# Reading a nanobody interface with a tRNA methyltransferase

The target is a bacterial tRNA (cytidine(34)-2'-O)-methyltransferase.

Target sequence: MNIDAPLLRLALYQPDIPQNVGAAIRLCACLDLGLDVIEPCGFPWDERKVRGAAMDYFDKLSPVRHSSWNTFRETYRDKGRVLLLTTQSDLSYSRMRFLPGDILLTGRESAGVPESVHDAADMRIGIPMAAGLRSLNVINAAAMVLGEALRQTRWNITPGSDKKQGSVLKAKDADP

Starting nanobody, numbered sequentially along the chain: EVQLVESGGGLVQAGGSLRLSCVASGISIESLSLAWYRQPPGNERDWVATIFKRRTYYADSVKGRFTVSRDNAKNTLYLQMNSLEPEDTATYYCWDERRQIWGQGTLVTVSS

Predicted structure:
């Protein structure tokens, strides 16, 4: 791991579904990513409900909560690029150069993001889909994009050093 | 209508320095994510450096030797290349990632 590089982050714009927030907490905790939630959520924020969805991972990573889009923007104004994941973009994430500190922004499950958020994002990126299909679950889509971003910016697993420090986690070990 | 035009390439001896320029027209480069890529002869384009606002990012192969910067008043992106090696021989392109627009490229040849 490059300890000098800023963390990649996932930001959820006004999420509607607590289970997706729980999945995001697990994803970001397991992969050492930052997590932001931009309020208001489409459900009453109840720490018991979110903690239940995130299980043990809530104690490992609590999301940074922002009271508004504007507060989020001010927090990260001079930090990383905001990359909006949207079905409206023709730029495939696979053709994208990711940078340390990039912030992947996902929209509401039911409604995406307002036009003002589209216009304010530094980049808009998408996932190529099979013809005639709709969209992916928002956290599954985020995981695909963040996996590629990690491949480009962080997954520097040195073979000799890894054996002395322990084993790389296998995919089955990462499942609940 | 948006164009990126690179210049400043040429022949230079190993250990030398060169500064490339990329002049943009039809857009303001302020606050954009702009990058330099290079294409060695017979190979694919490789990422070299990116600038976003006040942050700069470099490929490991050039870190410490190359510096990317921009001059918003001149609408120009720069790549200062020091301690050049023959492996740096390539056509260098500037790239607007959001608009997916390449410049025409400028050739840099580093002789031993």
């Amino acid at each position: 791991m490059n300890i000098d590089a800023p963390l990649l982050r996932l930001a959820l714009y006004q999420p509607d579904i607590p289970q997706n927030v729980g999945a995001a907490i697990r994803l970001c905790a397991c992969l050492d990513l930052g997590l932001d939630v931009i309020e208001p959520c489409g459900f009453p924020w109840d720490e018991r409900k979110v903690r239940g969805a995130a299980m043990d991972y809530f104690d490992k990573l609590s999301p940074v909560r922002h009271s508004s889009w504007n507060t989020f923007r001010e927090t990260y104004r001079d930090k990383g690029r905001v990359l909006l994941l949207t079905t409206q973009s023709d730029l495939s994430y696979s053709r994208m150069r990711f940078l340390p500190g990039d912030i992947l922004l996902t929209g509401r499950e039911s409604a995406g993001v307002p036009e003002s958020v589209h216009d304010a994002a530094d980049m808009r990126i998408g996932i190529p889909m099979a013809a005639g299909l709709r969209s992916l679950n928002v956290i599954n889509a985020a995981a695909m994009v963040l996996g590629e971003a990690l491949r480009q910016t962080r997954w520097n697993i040195t073979p000799g050093s890894d054996k002395k420090q322990g084993s790389v986690l296998k995919a089955k070990d990462a499942d609940p | 209508e948006v164009q990126l035009v690179e210049s400043g390439g040429g022949l230079v001896q190993a250990g030398g320095s060169l500064r490339l320029s990329c002049v943009a027209s039809g857009i303001s480069i302020e606050s954009l994510s702009l990058a330099w890529y290079r294409q060695p002869p017979g190979n694919e384009r490789d990422w070299v450096a990116t600038i976003f606002k006040r942050r700069t990012y470099y490929a490991d192969s050039v870190k410490g030797r190359f510096t990317v910067s921009r001059d918003n008043a001149k609408n120009t992106l720069y790549l200062q290349m020091n301690s050049l090696e023959p492996e740096d021989t390539a056509t260098y392109y500037c790239w607007d990632e959001r608009r997916q627009i390449w410049g025409q490229g400028t050739l840099v040849t580093v002789s031993s």

All structures here are computed, and the effect of each change is inferred from those models rather than measured.

## The binder's loops and the target's Arg81, Leu99 and Met123

What is the net effect on binding when the reference (the best design so far, initially the starting nanobody) has Arg98 changed to Leu?

Prediction: A net loss. In the binder's CDR3 loop, Arg98 rests against the target's Met123, close to the like-charged Arg124. Leucine removes that repulsion but only grazes the target's Asp122 and Arg124, so the lost packing may outweigh the relief.

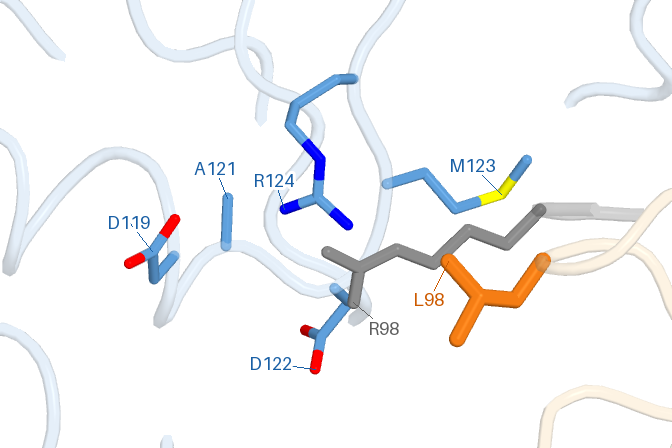
Arg98 to Leu near the target's Asp122, Met123 and Arg124, with the old side chain gray, the new one orange and target residues blue. These views use one predicted model apiece and draw its polar contacts as dashes; some don't hold up in repeat predictions, and the text doesn't count them.

If we change Ser33 to Val and Arg98 to Phe, does the binder hold the target any differently?

Prediction: Yes, its modelled hold is far weaker. No reliable binding pose emerges. Valine cannot make the hydrogen bond from Ser33, in CDR1, to the target's Arg81, and phenylalanine replaces a flexible charged chain with a rigid ring. Either could be responsible.

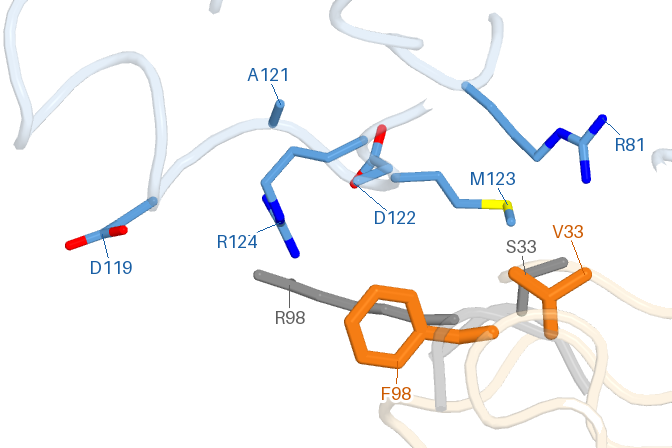
Ser33 to Val and Arg98 to Phe, with the target's Arg81, Asp122 and Met123.

Is the candidate with Tyr57 changed to Ile a poorer binder than the reference?

Prediction: Yes, a far poorer one. Tyr57, in CDR2, lies against the target's Leu99 and Pro100. With isoleucine, the complex cannot be modelled with confidence, suggesting that this nonpolar patch needs a flat ring rather than just a hydrophobic side chain.

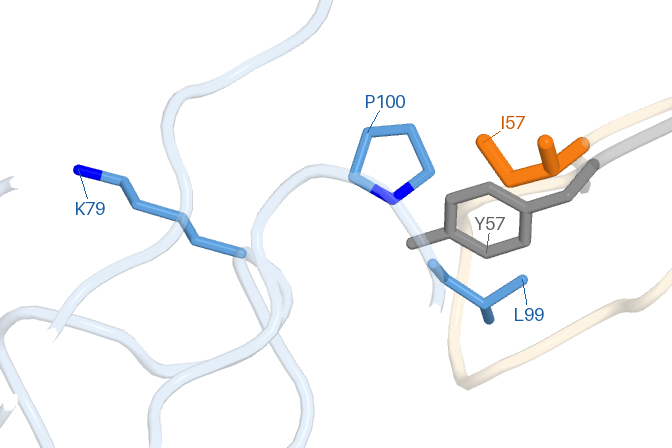
Tyr57 to Ile beside the target's Leu99 and Pro100.

Does changing Gln100 to Glu enhance binding?

Prediction: No, expected binding is about the same. Both side chains sit against the target's Leu91. They are nearly identical in shape, and this CDR3 contact seems indifferent to the added charge. The reference keeps glutamine.

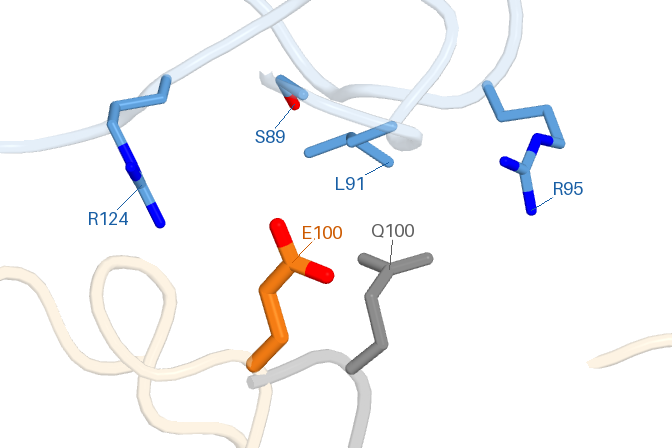
Gln100 to Glu near the target's Leu91 and Arg124.

Would you keep or drop the candidate with Ser33 changed to Leu and Phe52 to Gly?

Prediction: Drop it; predicted binding suffers greatly. The candidate finds no convincing placement. Glycine removes the CDR2 ring that covers the target's Gly80, Arg81 and Asp122, while leucine removes the hydroxyl that bonds to Arg81. Their effects cannot be separated here.

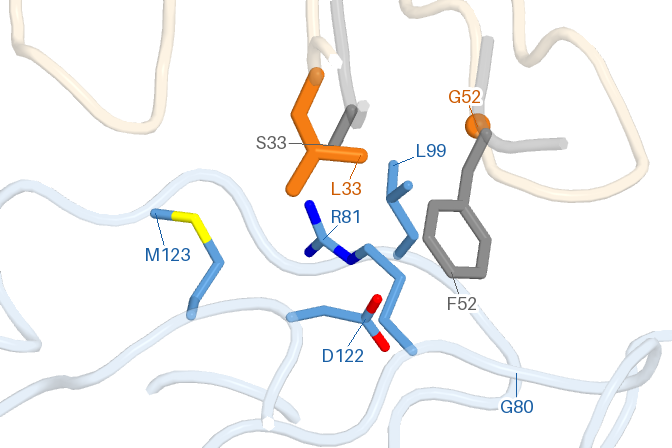
Ser33 to Leu and Phe52 to Gly, with the target's Gly80, Arg81 and Asp122.

What is the net effect of changing Phe52 to Tyr and Tyr57 to Gly?

Prediction: A large loss in computed binding. Tyr52 still meets the target's Arg81 and Asp122 and adds a hydrogen bond to Asp122, but leaves Gly80. Gly57 scarcely reaches the target's Leu99. Elsewhere, the binder's Arg55 picks up the target's Pro6, and Gln100 leaves the target's Leu91. Losing the ring at 57 is a plausible cause, though it is not isolated.

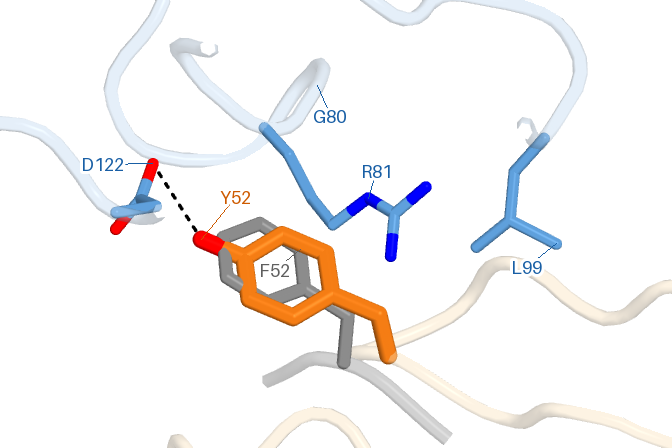
Phe52 to Tyr among the target's Gly80, Arg81 and Asp122.

## CDR3 and the target's Asp119 to Arg124

If we change Arg98 to Lys, does the binder hold the target any differently?

Prediction: Yes, it is expected to hold on better. Lysine trades arginine's contact with the target's Met123 for packing on Asp122 and a hydrogen bond to the backbone of Asp119. The positive charge probably does better here, no longer crowding the target's Arg124. This candidate becomes the reference.

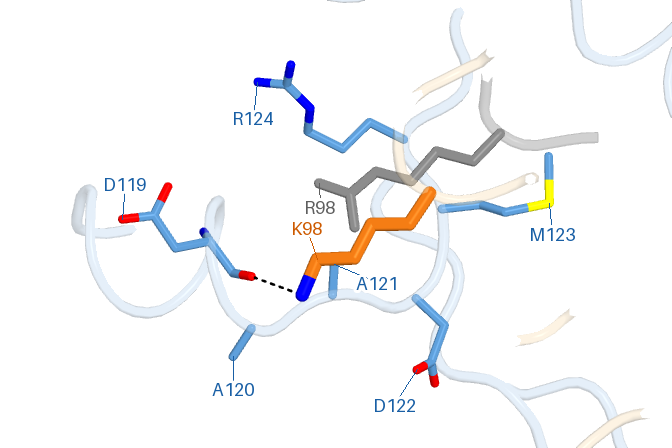
Arg98 to Lys, with the target's Asp119, Asp122, Met123 and Arg124.

Is the candidate with Lys98 changed to Asn a poorer binder?

Prediction: Yes, predicted binding is poorer. Asparagine bonds to the backbone of the target's Asp122 instead of Asp119. The binder shifts, and its framework residue Trp47 loses the target's Leu99. A short, neutral side chain apparently cannot replace lysine's reach and charge.

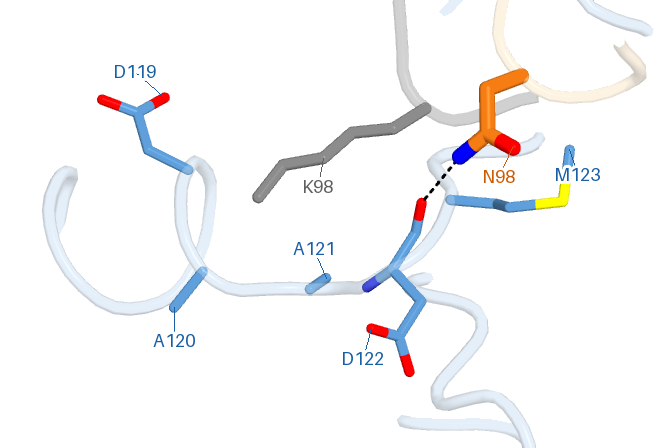
Lys98 to Asn near the target's Asp119 and Asp122.

## CDR1, CDR2 and the target's Arg77 to Arg81

Does changing Ser33 to Pro and Tyr57 to Trp enhance binding?

Prediction: No, it sharply reduces modelled binding. Trp57 keeps the target's Leu99 and Pro100 and adds a hydrogen bond to the Pro100 backbone, but Pro33 only brushes the target's Arg81 and Met123. The binder moves: Lys53 and Arg55 lose their bonds to the backbone of the target's Arg77 and Asp78. New contacts, including a salt bridge from Lys53 to the target's Asp122, do not compensate. Neither change can be blamed alone.

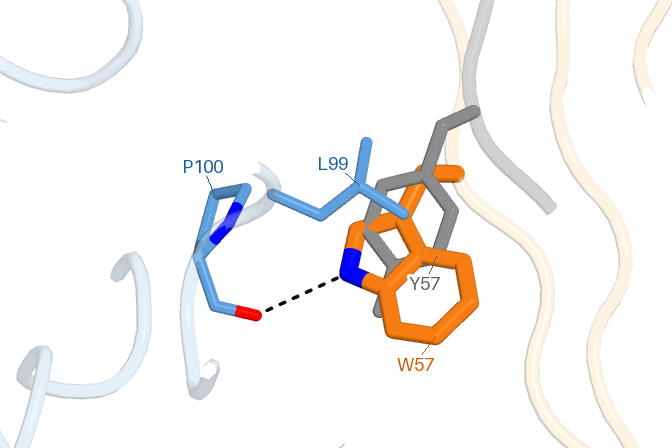
Tyr57 to Trp against the target's Leu99 and Pro100.

Would you keep or drop the candidate with Ser33 changed to Trp and Gln100 to Leu?

Prediction: Drop it; expected binding falls steeply. No dependable pose remains. Tryptophan may be too bulky for serine's place beside the target's Arg81, but the change next to the target's Leu91 could also contribute.

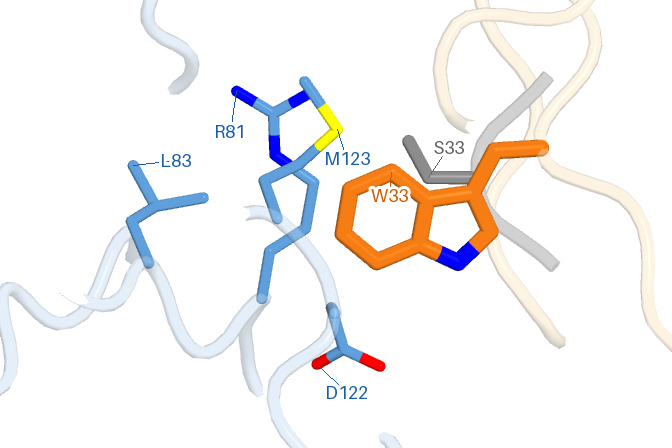
Ser33 to Trp near the target's Arg81, Asp122 and Met123.

What is the net effect of changing Lys53 to Arg?

Prediction: Essentially none. In CDR2, arginine preserves lysine's hydrogen bond to the backbone of the target's Arg77, packs against Arg77 and Asp78, and forms a salt bridge with Asp78. However, it also nears Arg77's positive charge, and the binder's Arg55 loses its bond to the target's Lys79 backbone. Gains and costs seem to cancel, and lysine stays.

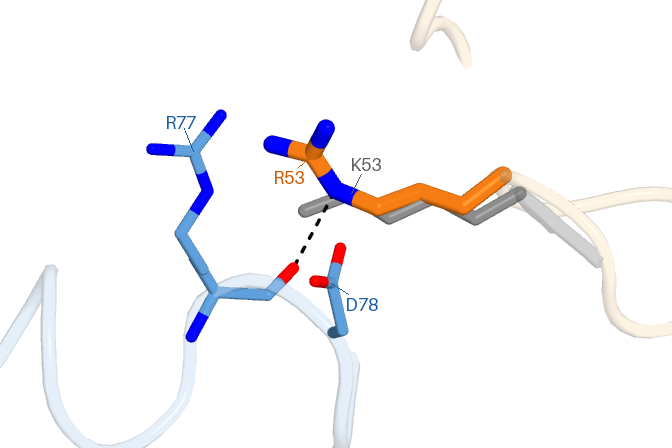
Lys53 to Arg beside the target's Arg77 and Asp78.

If we change Phe52 to Thr, does the binder hold the target any differently?

Prediction: Yes, it loses much of its predicted hold. The model cannot settle on a pose. Threonine is probably too small to cover the target's Gly80, Arg81 and Asp122 as the ring does.

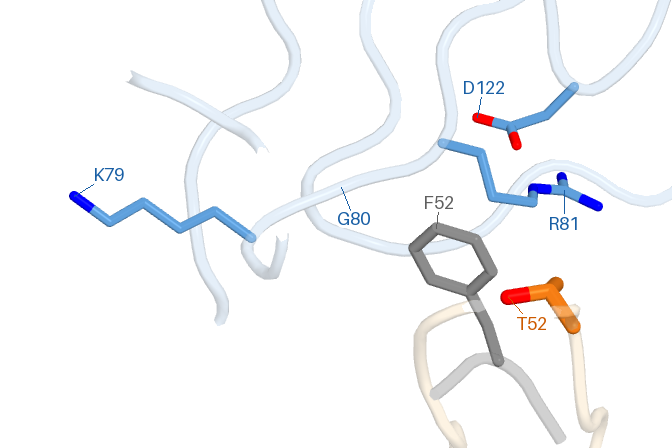
Phe52 to Thr, with the target's Gly80, Arg81 and Asp122.

## CDR2 and CDR3 across the target's face

Is the candidate with Tyr57 changed to Leu a poorer binder?

Prediction: Yes, far poorer in the model. Leucine leaves the target's Pro100 and only skims Leu99 and Asp78 to Arg81. The binder repositions, gaining some contacts but losing the hydrogen bonds from Ser33, Lys53 and Lys98 to the target's Arg81, Arg77 and Asp119. The ring at 57 seems to help orient the whole binder.

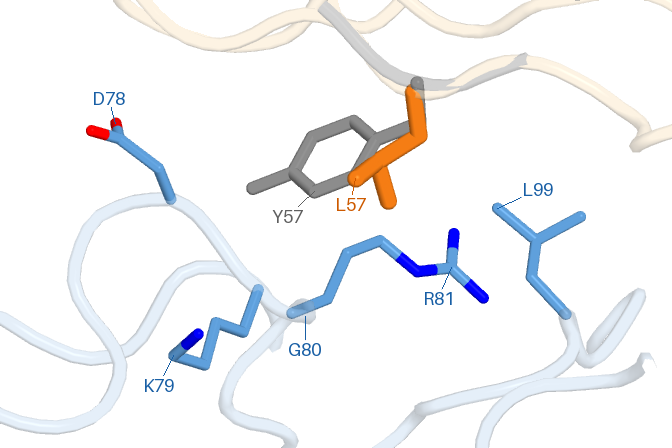
Tyr57 to Leu, with the old binder laid onto the new pose, near the target's Asp78 to Arg81 and Leu99.

Does changing Tyr57 to Phe and Glu97 to Asp enhance binding?

Prediction: Yes, it enhances computed binding. Phe57 still lies on the target's Leu99 and Pro100, so the hydroxyl appears dispensable. In CDR3, the shorter Asp97 retains glutamate's salt bridge to the target's Arg81 and its packing on Met123. These unchanged contacts do not explain the gain, and neither change can take sole credit. Both enter the reference.

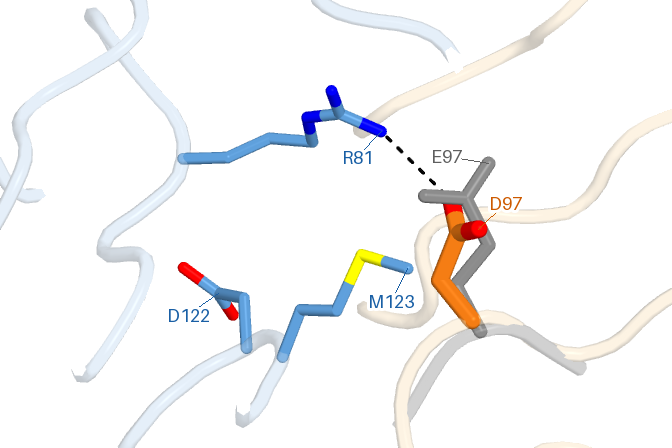
Glu97 to Asp, with the target's Arg81 and Met123.

Would you keep or drop the candidate with Thr56 changed to Leu and Gln100 to Val?

Prediction: Drop it; modelled binding suffers. Position 56, in CDR2, has no lasting target contact before or after. The shorter Val100 loses the target's Leu91, a possible cause, although Leu56 could act indirectly. A new bond from the binder's Arg55 to the target's Pro100 backbone does not make up the loss.

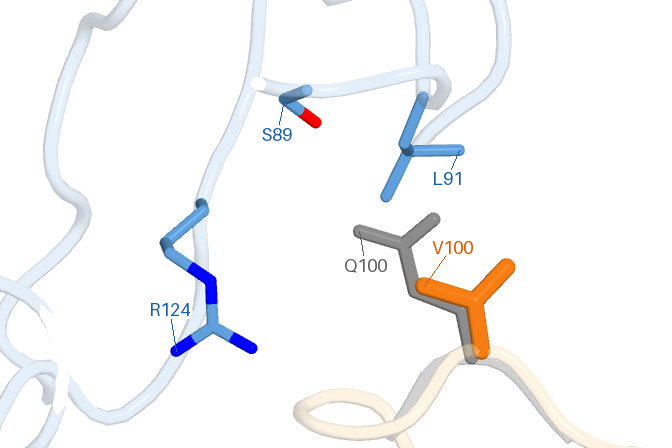
Gln100 to Val near the target's Ser89 and Leu91.

What is the net effect of changing Phe57 to Leu and Asp97 to Asn?

Prediction: A large loss in expected binding. There is no credible pose. Neutral asparagine cannot form the salt bridge to the target's Arg81, but leucine at 57 is already very costly alone, so the value of the charge remains uncertain.

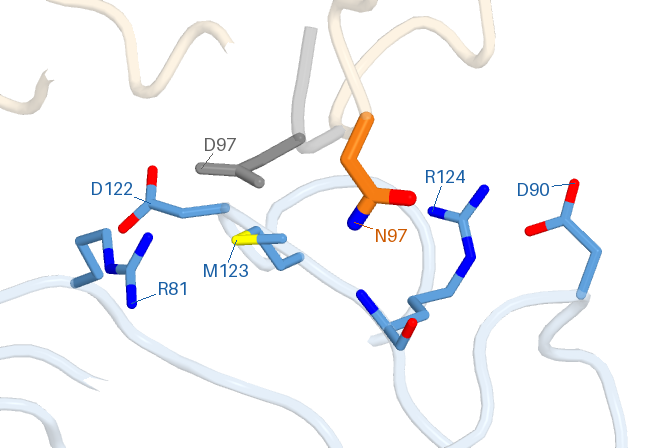
Asp97 to Asn near the target's Arg81 and Met123.

If we change Phe52 to Asp and Gln100 to Leu, does the binder hold the target any differently?

Prediction: Yes, its computed hold is much weaker. The placement becomes unreliable. Aspartate removes the ring beside the target's Arg81, and leucine alters the side chain facing the target's Leu91; this pairing cannot tell the two effects apart.

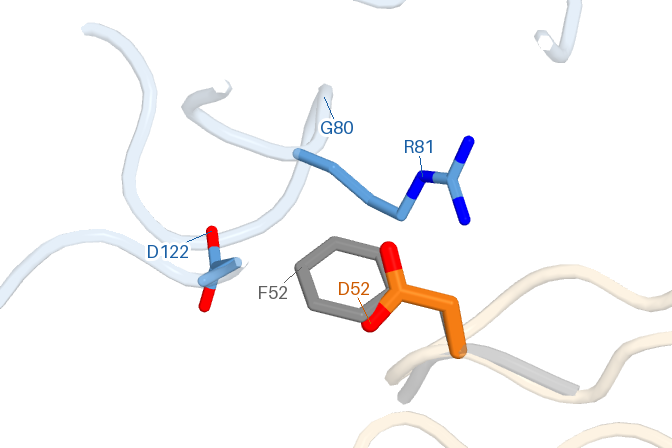
Phe52 to Asp, with the candidate laid onto the earlier design's pose, beside the target's Gly80, Arg81 and Asp122.

Is the candidate with only Phe52 changed to Asp a poorer binder?

Prediction: Yes, far poorer by prediction. Again no trustworthy pose appears, so this change suffices without Leu100. Aspartate might seem a partner for the target's Arg81, but it offers little packing surface and may repel the target's Asp122.

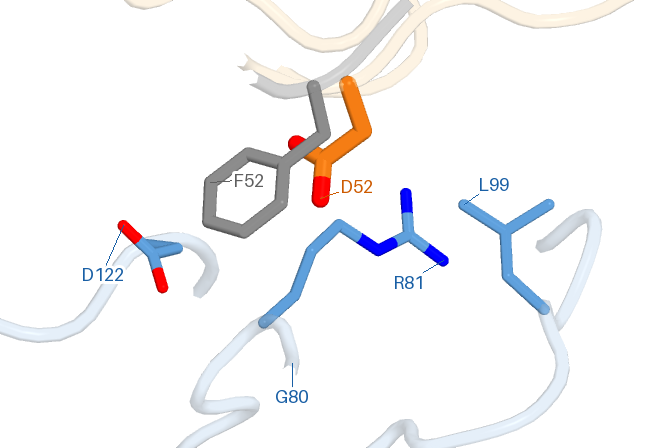
Phe52 to Asp among the target's Gly80, Arg81, Leu99 and Asp122.

## What the target wants from a binder

The best design carries Tyr57 to Phe, Glu97 to Asp and Arg98 to Lys. Its interface is confidently modelled, and it is predicted to bind far better than the starting nanobody.

Final sequence: EVQLVESGGGLVQAGGSLRLSCVASGISIESLSLAWYRQPPGNERDWVATIFKRRTFYADSVKGRFTVSRDNAKNTLYLQMNSLEPEDTATYYCWDDKRQIWGQGTLVTVSS

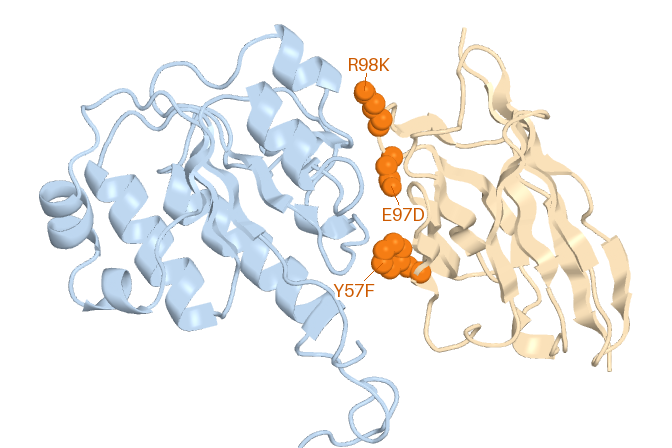
The final complex, with the target pale blue, the binder pale orange and side chains that differ from the start as orange spheres.

The predictions favor two aromatic anchors in CDR2: Phe52 over the target's Gly80, Arg81 and Asp122, and Phe or Tyr at 57 on the target's Leu99 and Pro100, with the binder's Trp47 and Thr50 also touching Leu99. They argue against small polar residues at 52 and branched aliphatic ones at 57.

At 98 they favor lysine, which reaches the target's Asp119 backbone, over arginine, leucine or asparagine. Ser33 and an acid at 97 both engage the target's Arg81 and look worth preserving, though neither is changed in isolation. There is more latitude at 53, where Lys or Arg bonds to the target's Arg77 backbone, and at 100, where Gln or Glu rests on the target's Leu91. Throughout, the predictions discourage giving up a well-placed ring, even when new polar contacts appear elsewhere.